Engineer: The target is an SRPBCC family protein from Planococcus: MVKWKEQMIIDAPIEKVWNLFQDEQIQRIMPKVESHDLLEGENNATGAKHAQVYTEGKQQQRYIVETLSYVDEPDRKYRETAFEMGHMFKVRYAFSLKQESAQSTRFIYEGQNKGISVTGKMMLLAGSKKAARNTVLNFMNRVKQQAESENE

The starting design is an 85-residue minibinder: SEKEEADRSLIYFPQMYGEPEAPQESLDLMEEVVDLLKKRYPGKTQEELAEMLYKVLKEEKEKIGPEFNFKKQAEILKKIKEALQ

Modelled complex:
Amino acid sequence: MVKWKEQMIIDAPIEKVWNLFQDEQIQRIMPKVESHDLLEGENNATGAKHAQVYTEGKQQQRYIVETLSYVDEPDRKYRETAFEMGHMFKVRYAFSLKQESAQSTRFIYEGQNKGISVTGKMMLLAGSKKAARNTVLNFMNRVKQQAESENE
Amino acid sequence: SEKEEADRSLIYFPQMYGEPEAPQESLDLMEEVVDLLKKRYPGKTQEELAEMLYKVLKEEKEKIGPEFNFKKQAEILKKIKEALQ
Repeated sequence: MVKWKEQMIIDAPIEKVWNLFQDEQIQRIMPKVESHDLLEGENNATGAKHAQVYTEGKQQQRYIVETLSYVDEPDRKYRETAFEMGHMFKVRYAFSLKQESAQSTRFIYEGQNKGISVTGKMMLLAGSKKAARNTVLNFMNRVKQQAESENE
Repeated sequence: SEKEEADRSLIYFPQMYGEPEAPQESLDLMEEVVDLLKKRYPGKTQEELAEMLYKVLKEEKEKIGPEFNFKKQAEILKKIKEALQ
């Protein structure tokens, strides 16, 4: 099992940051996601399921993501998502936003990748913690850059 | 196959795992070792044999600590393969 938890301050109002985590905005923060189509439930709600197509170079991955929790309160936002990859991994991650001021937001990104097959578990043993942390921080910096942009 | 899905998983989610070219040698070696174990232990299932291998790799990771990576894993798998031949 690989776990991560990172946080940063984003110099933008919480509602502007939260907009980036809506189902309709997924490609702004995850540009390699080619499609994110609703299968069950409603967008931006607990219980929603989406068919997601992710592309890296010439290869594509297809999986179903489920919104396990969706909380939208004036000073607190939370979204937890899960999916399974190739019968080998169960991934769960959550975005938490807390208002620091009228113009600043605390962004917390946490999650886990659990091997659900023996082969998946063996592969996760060798994963680089440094590379995984850098990947998480690169994603969070993309969110920060998008949220602090004035062309919203 | 599970191996092919693993390759696509790790290669195509580098943002999650950070290992863009990571594991093909390790995947190949895992399959070879499980096949050799199957010859030695014909009464055990493939899952039981894979679990035996997982325990060995986990113990080696605990010994090596933070420097354990796909290269180290492949080295250990090669040694196990040689011991089984």

Where do they meet?

Analyst: Mostly along a greasy helical stretch of the target, at Val118, Lys121, Met122, Met123, Leu125 and Ala126. The binder covers it with helices 2 to 4 and a loop, while Tyr12 and Phe13 in its helix 1 reach the target's strand residues Gln59 and Met85. All structures and outcomes here are computed, not measured, and may be mistaken.

Engineer: What does Pro23Ile do in helix 2?

Analyst: It comes out ahead of the start in the prediction and becomes the parent, the design that further changes are made on and compared with. Both side chains only graze target Met123, but the binder shifts position. Proline lacks the amide hydrogen used in helical hydrogen bonds, so replacing it may let the helix settle better.

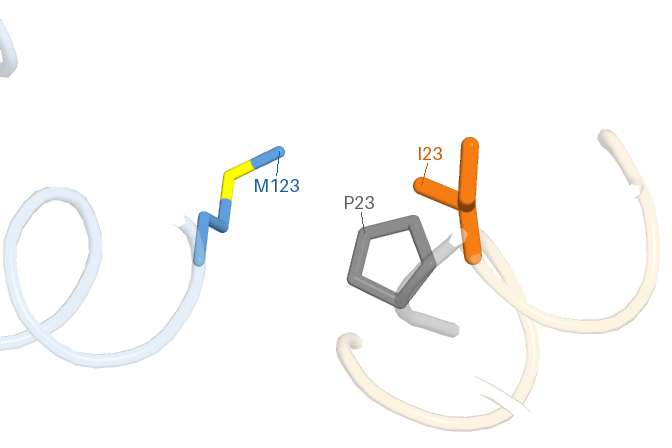
Pro23Ile beside target Met123, with the old side chain gray, the new one orange and the target blue. Here and below, any dashes link polar atoms that lie close in one sampled model; the description keeps to bonds found in a majority of the models.

Engineer: And Pro14Lys + Met30Ile, in helices 1 and 2?

Analyst: Predicted affinity is far higher, and this is the new parent. Pro14 lay against target Thr135, whereas Lys14 has no stable partner; Ile30 keeps methionine's contact with target Met122. The binder moves again: Ile11 reaches target Gln60 and Gln61, Tyr12 gains a backbone hydrogen bond to that Gln61, and Phe13 leaves target Met85. Losing a proline may help helix 1 meet the strands, though neither change is tested alone.

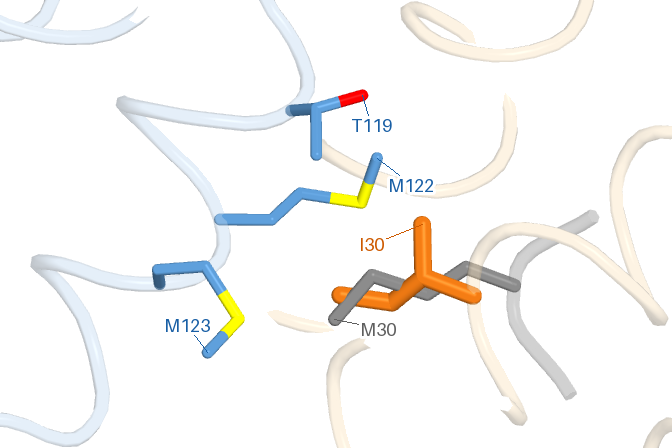
Met30Ile with target Thr119, Met122 and Met123.

Engineer: How about Tyr17Phe + Phe70Tyr, in helices 1 and 4?

Analyst: It scores about level with the parent, which stays. Phe17 keeps tyrosine's contacts with target Gly127, Ser128 and Ala132 and adds Val2 and Leu124. Tyr70 sits where phenylalanine did and adds a hydrogen bond to the backbone of target Met123. The extra contacts bring no evident benefit.

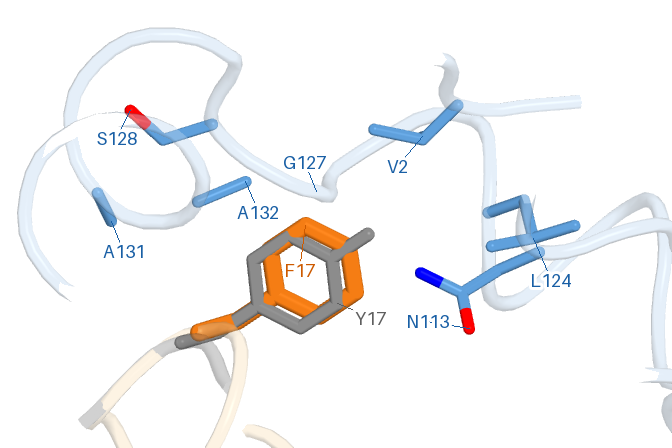
Tyr17Phe among target Val2, Leu124, Gly127, Ser128 and Ala132.

Engineer: What happens with Arg8Pro + Ile30Arg, in helices 1 and 2?

Analyst: The modelled interface deteriorates. Pro8 engages target Gln61 more closely than arginine did, and Arg30 hydrogen-bonds to target Thr119 while still touching Met122. Those gains may be outweighed by a proline in a helix, a charge beside a greasy methionine, or both.

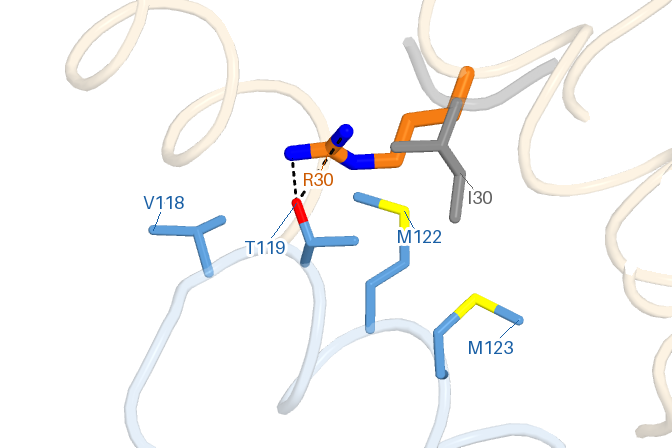
Ile30Arg near target Val118, Thr119, Met122 and Met123.

Engineer: And Arg8Glu + Tyr17Phe, both in helix 1?

Analyst: Predicted affinity is essentially unchanged, so neither is kept. Glu8 makes a backbone hydrogen bond to target Gln61, and Phe17 again reaches target Val2 and Leu124, while binder Gln15 loses its bond to target Tyr54. The hydroxyl at position 17 looks dispensable.

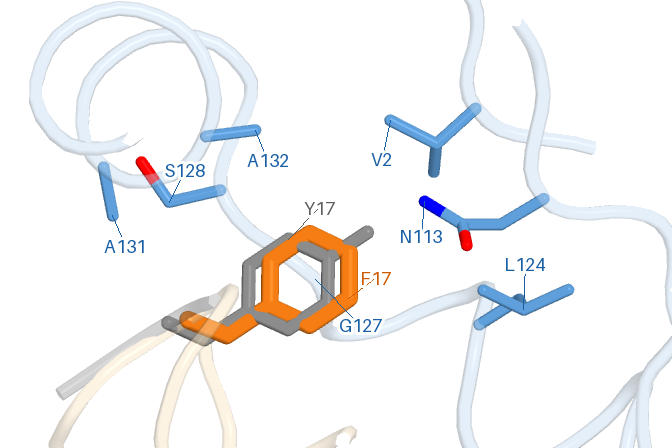
Tyr17Phe with target Val2, Asn113, Leu124 and Ala132.

Engineer: What about Ser9Phe + Ile11Asn, in the same helix?

Analyst: This mutant is predicted to bind far more weakly. Phe9 trades serine's hydrogen bond to the backbone of target Met85 for contact with Met88, Phe89 and Met123. Ile11 nestled against target Tyr54 and Gln59 to Gln61, but Asn11 only hydrogen-bonds to Gln59. Lost nonpolar packing at 11 and added bulk at 9 are both plausible causes.

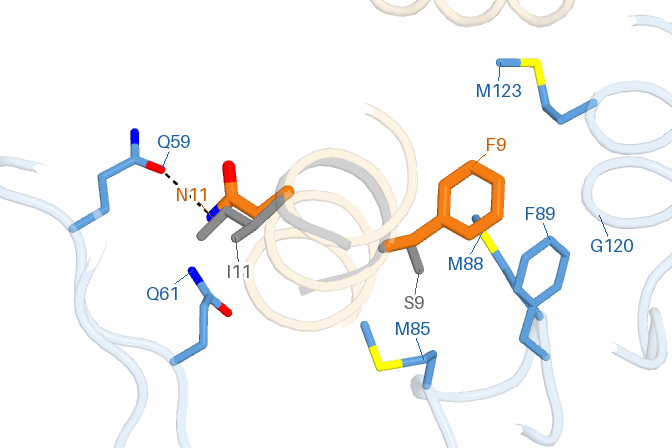
Ser9Phe + Ile11Asn with target Gln59, Gln61, Met85, Met88 and Phe89.

Engineer: How does Tyr17Ser + Tyr54Trp fare, in helices 1 and 3?

Analyst: It scores far below the parent. Ser17 gives up the ring's packing, leaving a backbone hydrogen bond with target Ala132. Binder Trp54 keeps target Val118, Lys121 and Met122 but loses Leu125, and the salt bridge from binder Glu51 to target Lys121 disappears. Either change could be responsible.

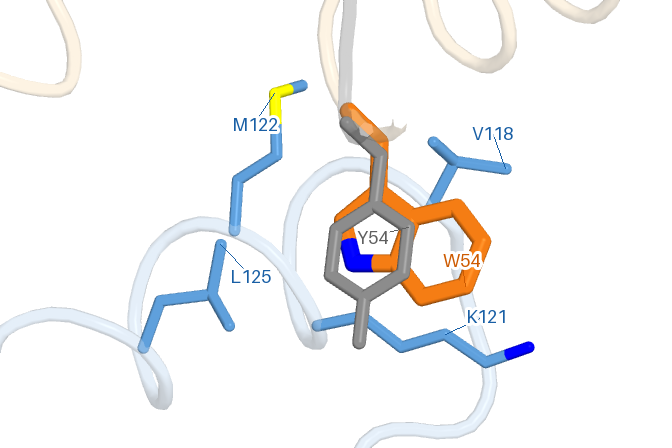
Binder Tyr54Trp against target Val118, Lys121, Met122 and Leu125.

Engineer: And Arg8Lys alone, in helix 1?

Analyst: The prediction is roughly a tie, and the parent stands. Arginine only brushed target Gln61; with lysine there is a backbone hydrogen bond to it, while binder Gln15 loses its bond to target Tyr54. A backbone bond needs no particular side chain, which may explain why proline and glutamate show it too.

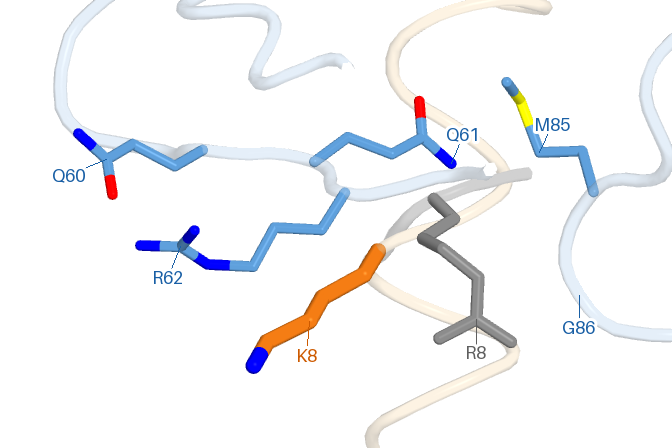
Arg8Lys near target Gln60, Gln61, Arg62 and Met85.

Engineer: What does Asp7Glu + Phe13Leu do in that helix?

Analyst: The modelled interface holds about steady, so the parent is unchanged. Glu7 loses aspartate's backbone hydrogen bond to target Gln61. Leu13 retains target Phe89 and Met123 but no longer reaches Leu124, which suggests that a smaller hydrophobic residue can serve here.

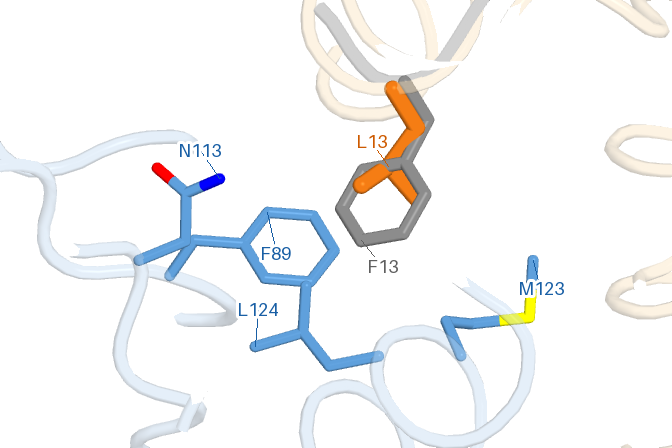
Phe13Leu with target Phe89, Asn113, Met123 and Leu124.

Engineer: And Glu47Asp + Asn69Tyr, in helix 3 and the following loop?

Analyst: Predicted affinity is much lower. Either acid at 47 only skims target Val118. Asn69 hardly met target Ala126, whereas Tyr69 presses on it and on Leu125. Meanwhile binder Ile11 loses target Tyr54 and Gln60, so the new ring may tilt the binder at the expense of helix 1, though its effect isn't isolated.

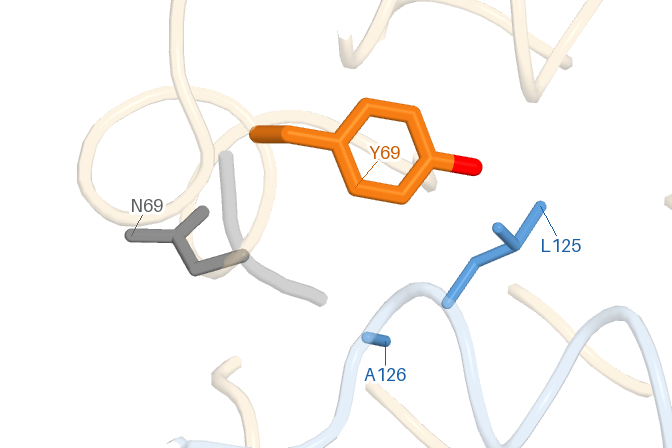
Asn69Tyr by target Leu125 and Ala126, with the old binder overlaid on the new pose.

Engineer: What about Phe13Leu + Gln15Gly, in helix 1?

Analyst: It scores above the parent and replaces it. Leu13 again holds target Phe89 and Met123. Gly15 gives up glutamine's hydrogen bonds to target Tyr54 and Glu56, but binder Glu5 now bonds to target Gln61, and binder Ile11 reaches target Met85. Removing a side chain may let the helix seat differently. The earlier tie involving Leu13 points toward Gly15 without proving it.

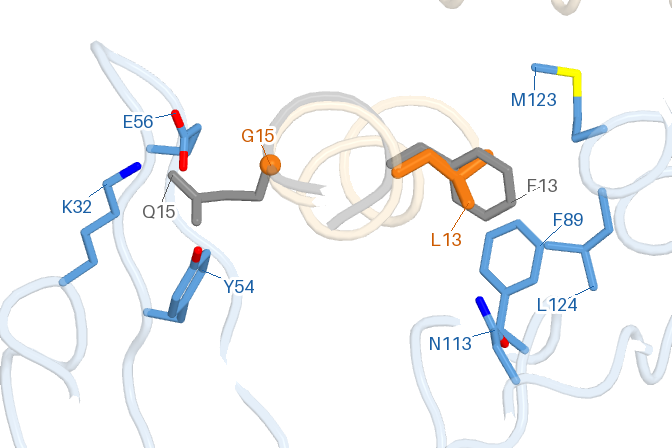
Phe13Leu + Gln15Gly with target Tyr54, Glu56, Phe89 and Met123.

Engineer: How does Ser9Tyr + Tyr17Lys do, also in helix 1?

Analyst: It comes out far behind in the prediction. In this parent Ser9 touches target Met85 and Met88, and Tyr17 covers target Gly127, Ser128 and Ala132. Neither replacement finds a lasting contact, and the binder is displaced. As with Ser17, losing the ring accompanies a large drop, but again alongside another change.

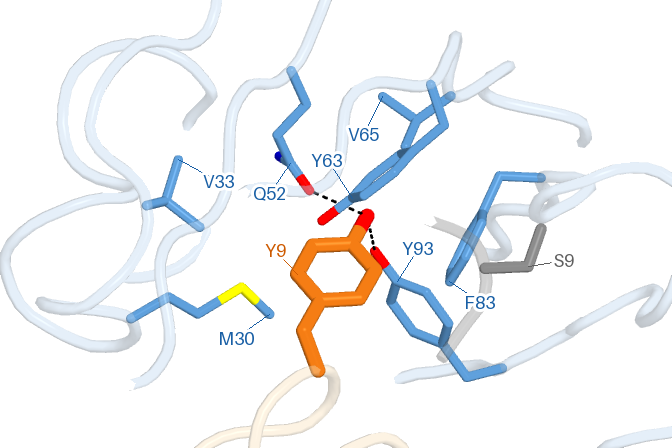
Ser9Tyr, with the old binder overlaid on the new pose and target residues including Tyr63, Phe83 and Tyr93.

Engineer: And Leu57Phe, in helix 3?

Analyst: It is predicted to bind more weakly. Both residues rest on target Met122, yet in helix 1 Glu5 loses target Gln61 and Ser9 loses target Met85. The larger, rigid ring may nudge the whole binder out of its fit.

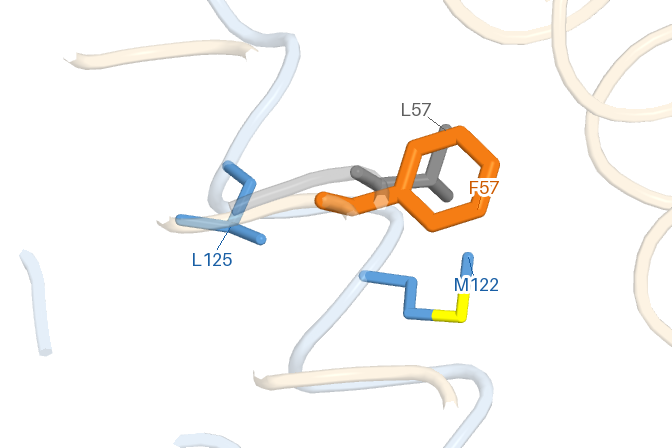
Leu57Phe beside target Met122 and Leu125.

Engineer: What does Leu10Phe do in helix 1?

Analyst: That mutant scores below the parent. Leucine had only a glancing contact with target Met123, and phenylalanine has an equally faint one with Gln59. Binder Glu5, Ser9 and Ile11 each lose a contact while others form, so the cost may be indirect, through a rearranged helix.

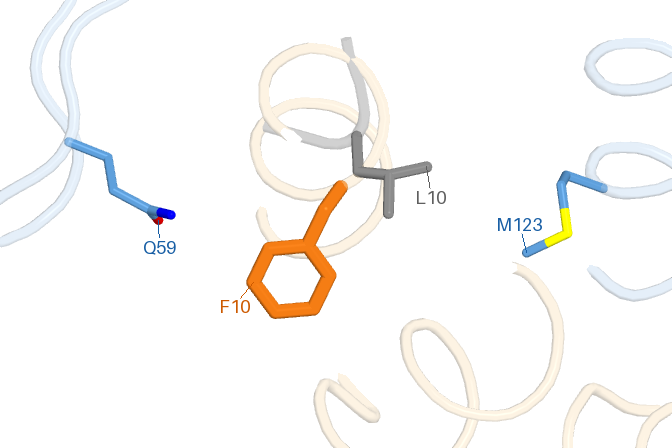
Leu10Phe with target Gln59 and Met123.

Engineer: And Asn69Phe, in the loop?

Analyst: The modelled interface deteriorates sharply. Phe69 settles on target Leu125, where asparagine only grazed Ala126, but helix 1 loses its Glu5 hydrogen bond and its Ser9 contact with target Met85. This echoes the Tyr69 mutant with the change now isolated: a ring here seems to gain local packing while disturbing the fit elsewhere.

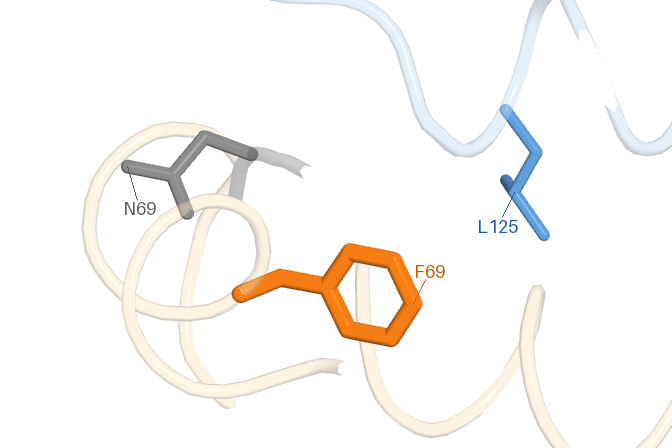
Asn69Phe by target Leu125, with the old binder overlaid on the new pose.

Engineer: What about Ala6Leu + Asp7Val, in helix 1?

Analyst: Predicted affinity is far lower. Leu6 makes fuller contact with target Met88, Val7 loses aspartate's slight touch on target Gln59, and binder Ile11 comes away from target Tyr54 and Thr55. Bulk at 6 or valine's poor helix-forming tendency could be the cause.

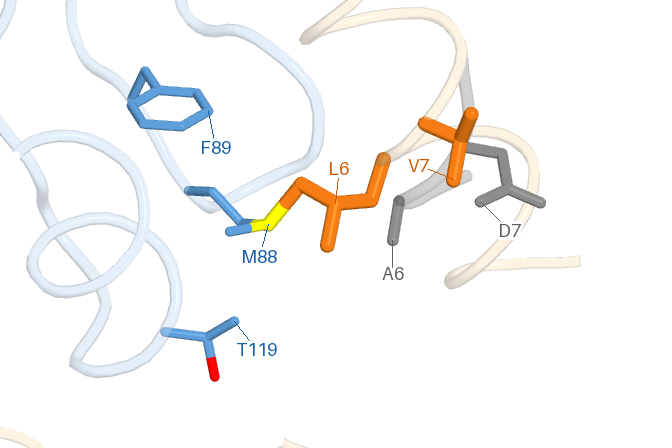
Ala6Leu + Asp7Val near target Met88, Phe89 and Thr119.

Engineer: How does Arg8Phe + Leu53Tyr fare, in helices 1 and 3?

Analyst: It falls far behind in the prediction. Phe8 lies more fully on target Gln61, and Tyr53 keeps leucine's contact with target Met122. However, binder Glu5 loses its hydrogen bond and binder Glu51 its salt bridge. Either ring might be crowding out a nearby polar interaction.

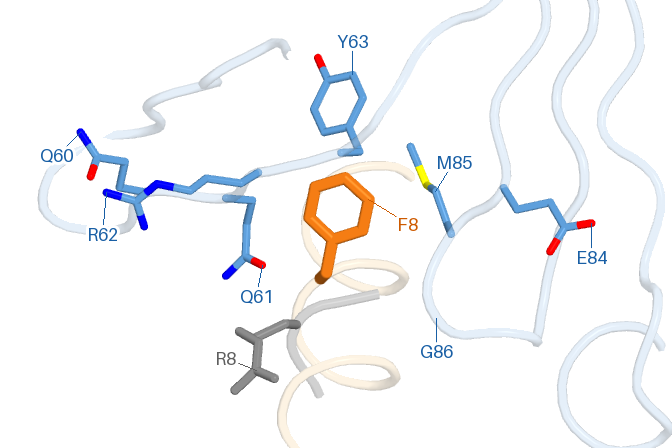
Arg8Phe among target Gln60, Gln61, Arg62 and Met85.

Engineer: And Leu53His by itself?

Analyst: It scores below the parent. His53 still meets target Met122, but the bridge from binder Glu51 to target Lys121 is again lost. A polar ring probably suits the flexible, nonpolar methionine less well than leucine does, which would also fit the Tyr53 mutant.

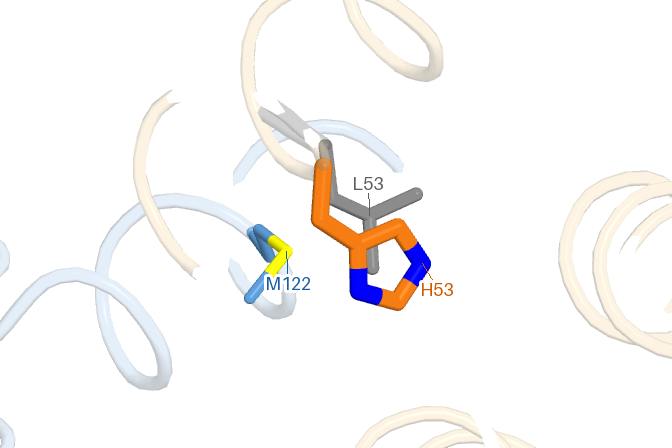
Leu53His against target Met122.

Engineer: What does Ser9Tyr do alone?

Analyst: It is predicted to bind much more weakly. Tyr9 keeps target Met88 but exchanges Met85 for Phe89. Binder Glu5, Ile11 and Tyr12 lose target Gln61, Met85 and Phe83, respectively. Every mutant with a ring at 9 drops steeply, suggesting that helix 1 needs a small residue there. It also means the earlier pairs can't establish that Asn11 or Lys17 is harmful.

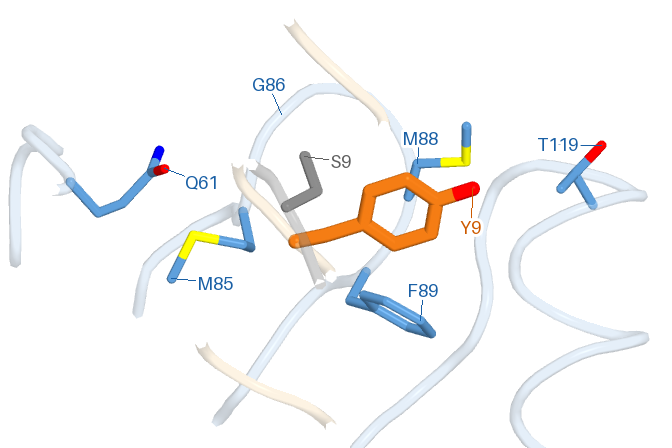
Ser9Tyr with target Gln61, Met85, Met88 and Phe89.

Engineer: Which design is best overall?

Analyst: The one carrying Phe13Leu + Pro14Lys + Gln15Gly + Pro23Ile + Met30Ile, which comes out far ahead of the start with a confidently predicted interface: SEKEEADRSLIYLKGMYGEPEAIQESLDLIEEVVDLLKKRYPGKTQEELAEMLYKVLKEEKEKIGPEFNFKKQAEILKKIKEALQ

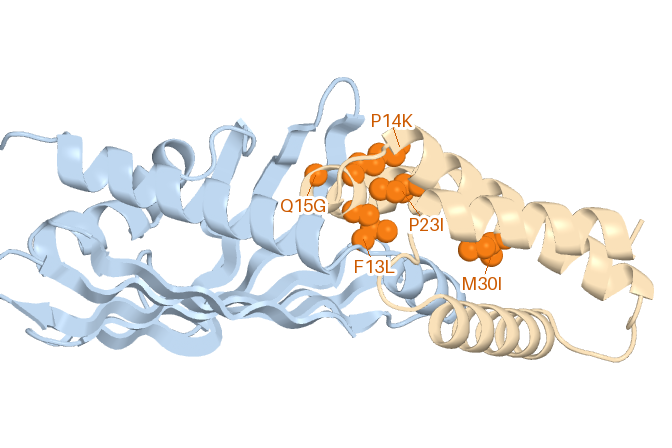
The final complex, with the target pale blue, the binder pale orange and side chains that differ from the start as orange spheres.

Engineer: So what does this target want from a binder?

Analyst: The predictions favor a closely fitted nonpolar cover for its helical patch. Aliphatic Ile30, Leu53 and Leu57 on the binder surround target Met122. The binder's aromatic Tyr54, Phe68 and Phe70 lie along target Lys121 to Gly127. At the edges, binder Glu51 pairs with target Lys121, and binder Lys61 bonds to the backbone of target Leu125.

In binder helix 1, they favor small Ser9 by target Met85 and Met88, hydrophobic Ile11 and aromatic Tyr12 on the strands, leucine or phenylalanine at 13, and probably a ring at 17. Gly15, paired with Leu13, does well despite giving up hydrogen bonds.

They argue against rings at binder positions 9, 10, 53, 57 and 69, against proline at 23 and probably elsewhere in the helices, and, less certainly, against a charge at 30. An added local contact is a poor guide on its own, because helix 1 also appears to need to keep its seat on the target's strands.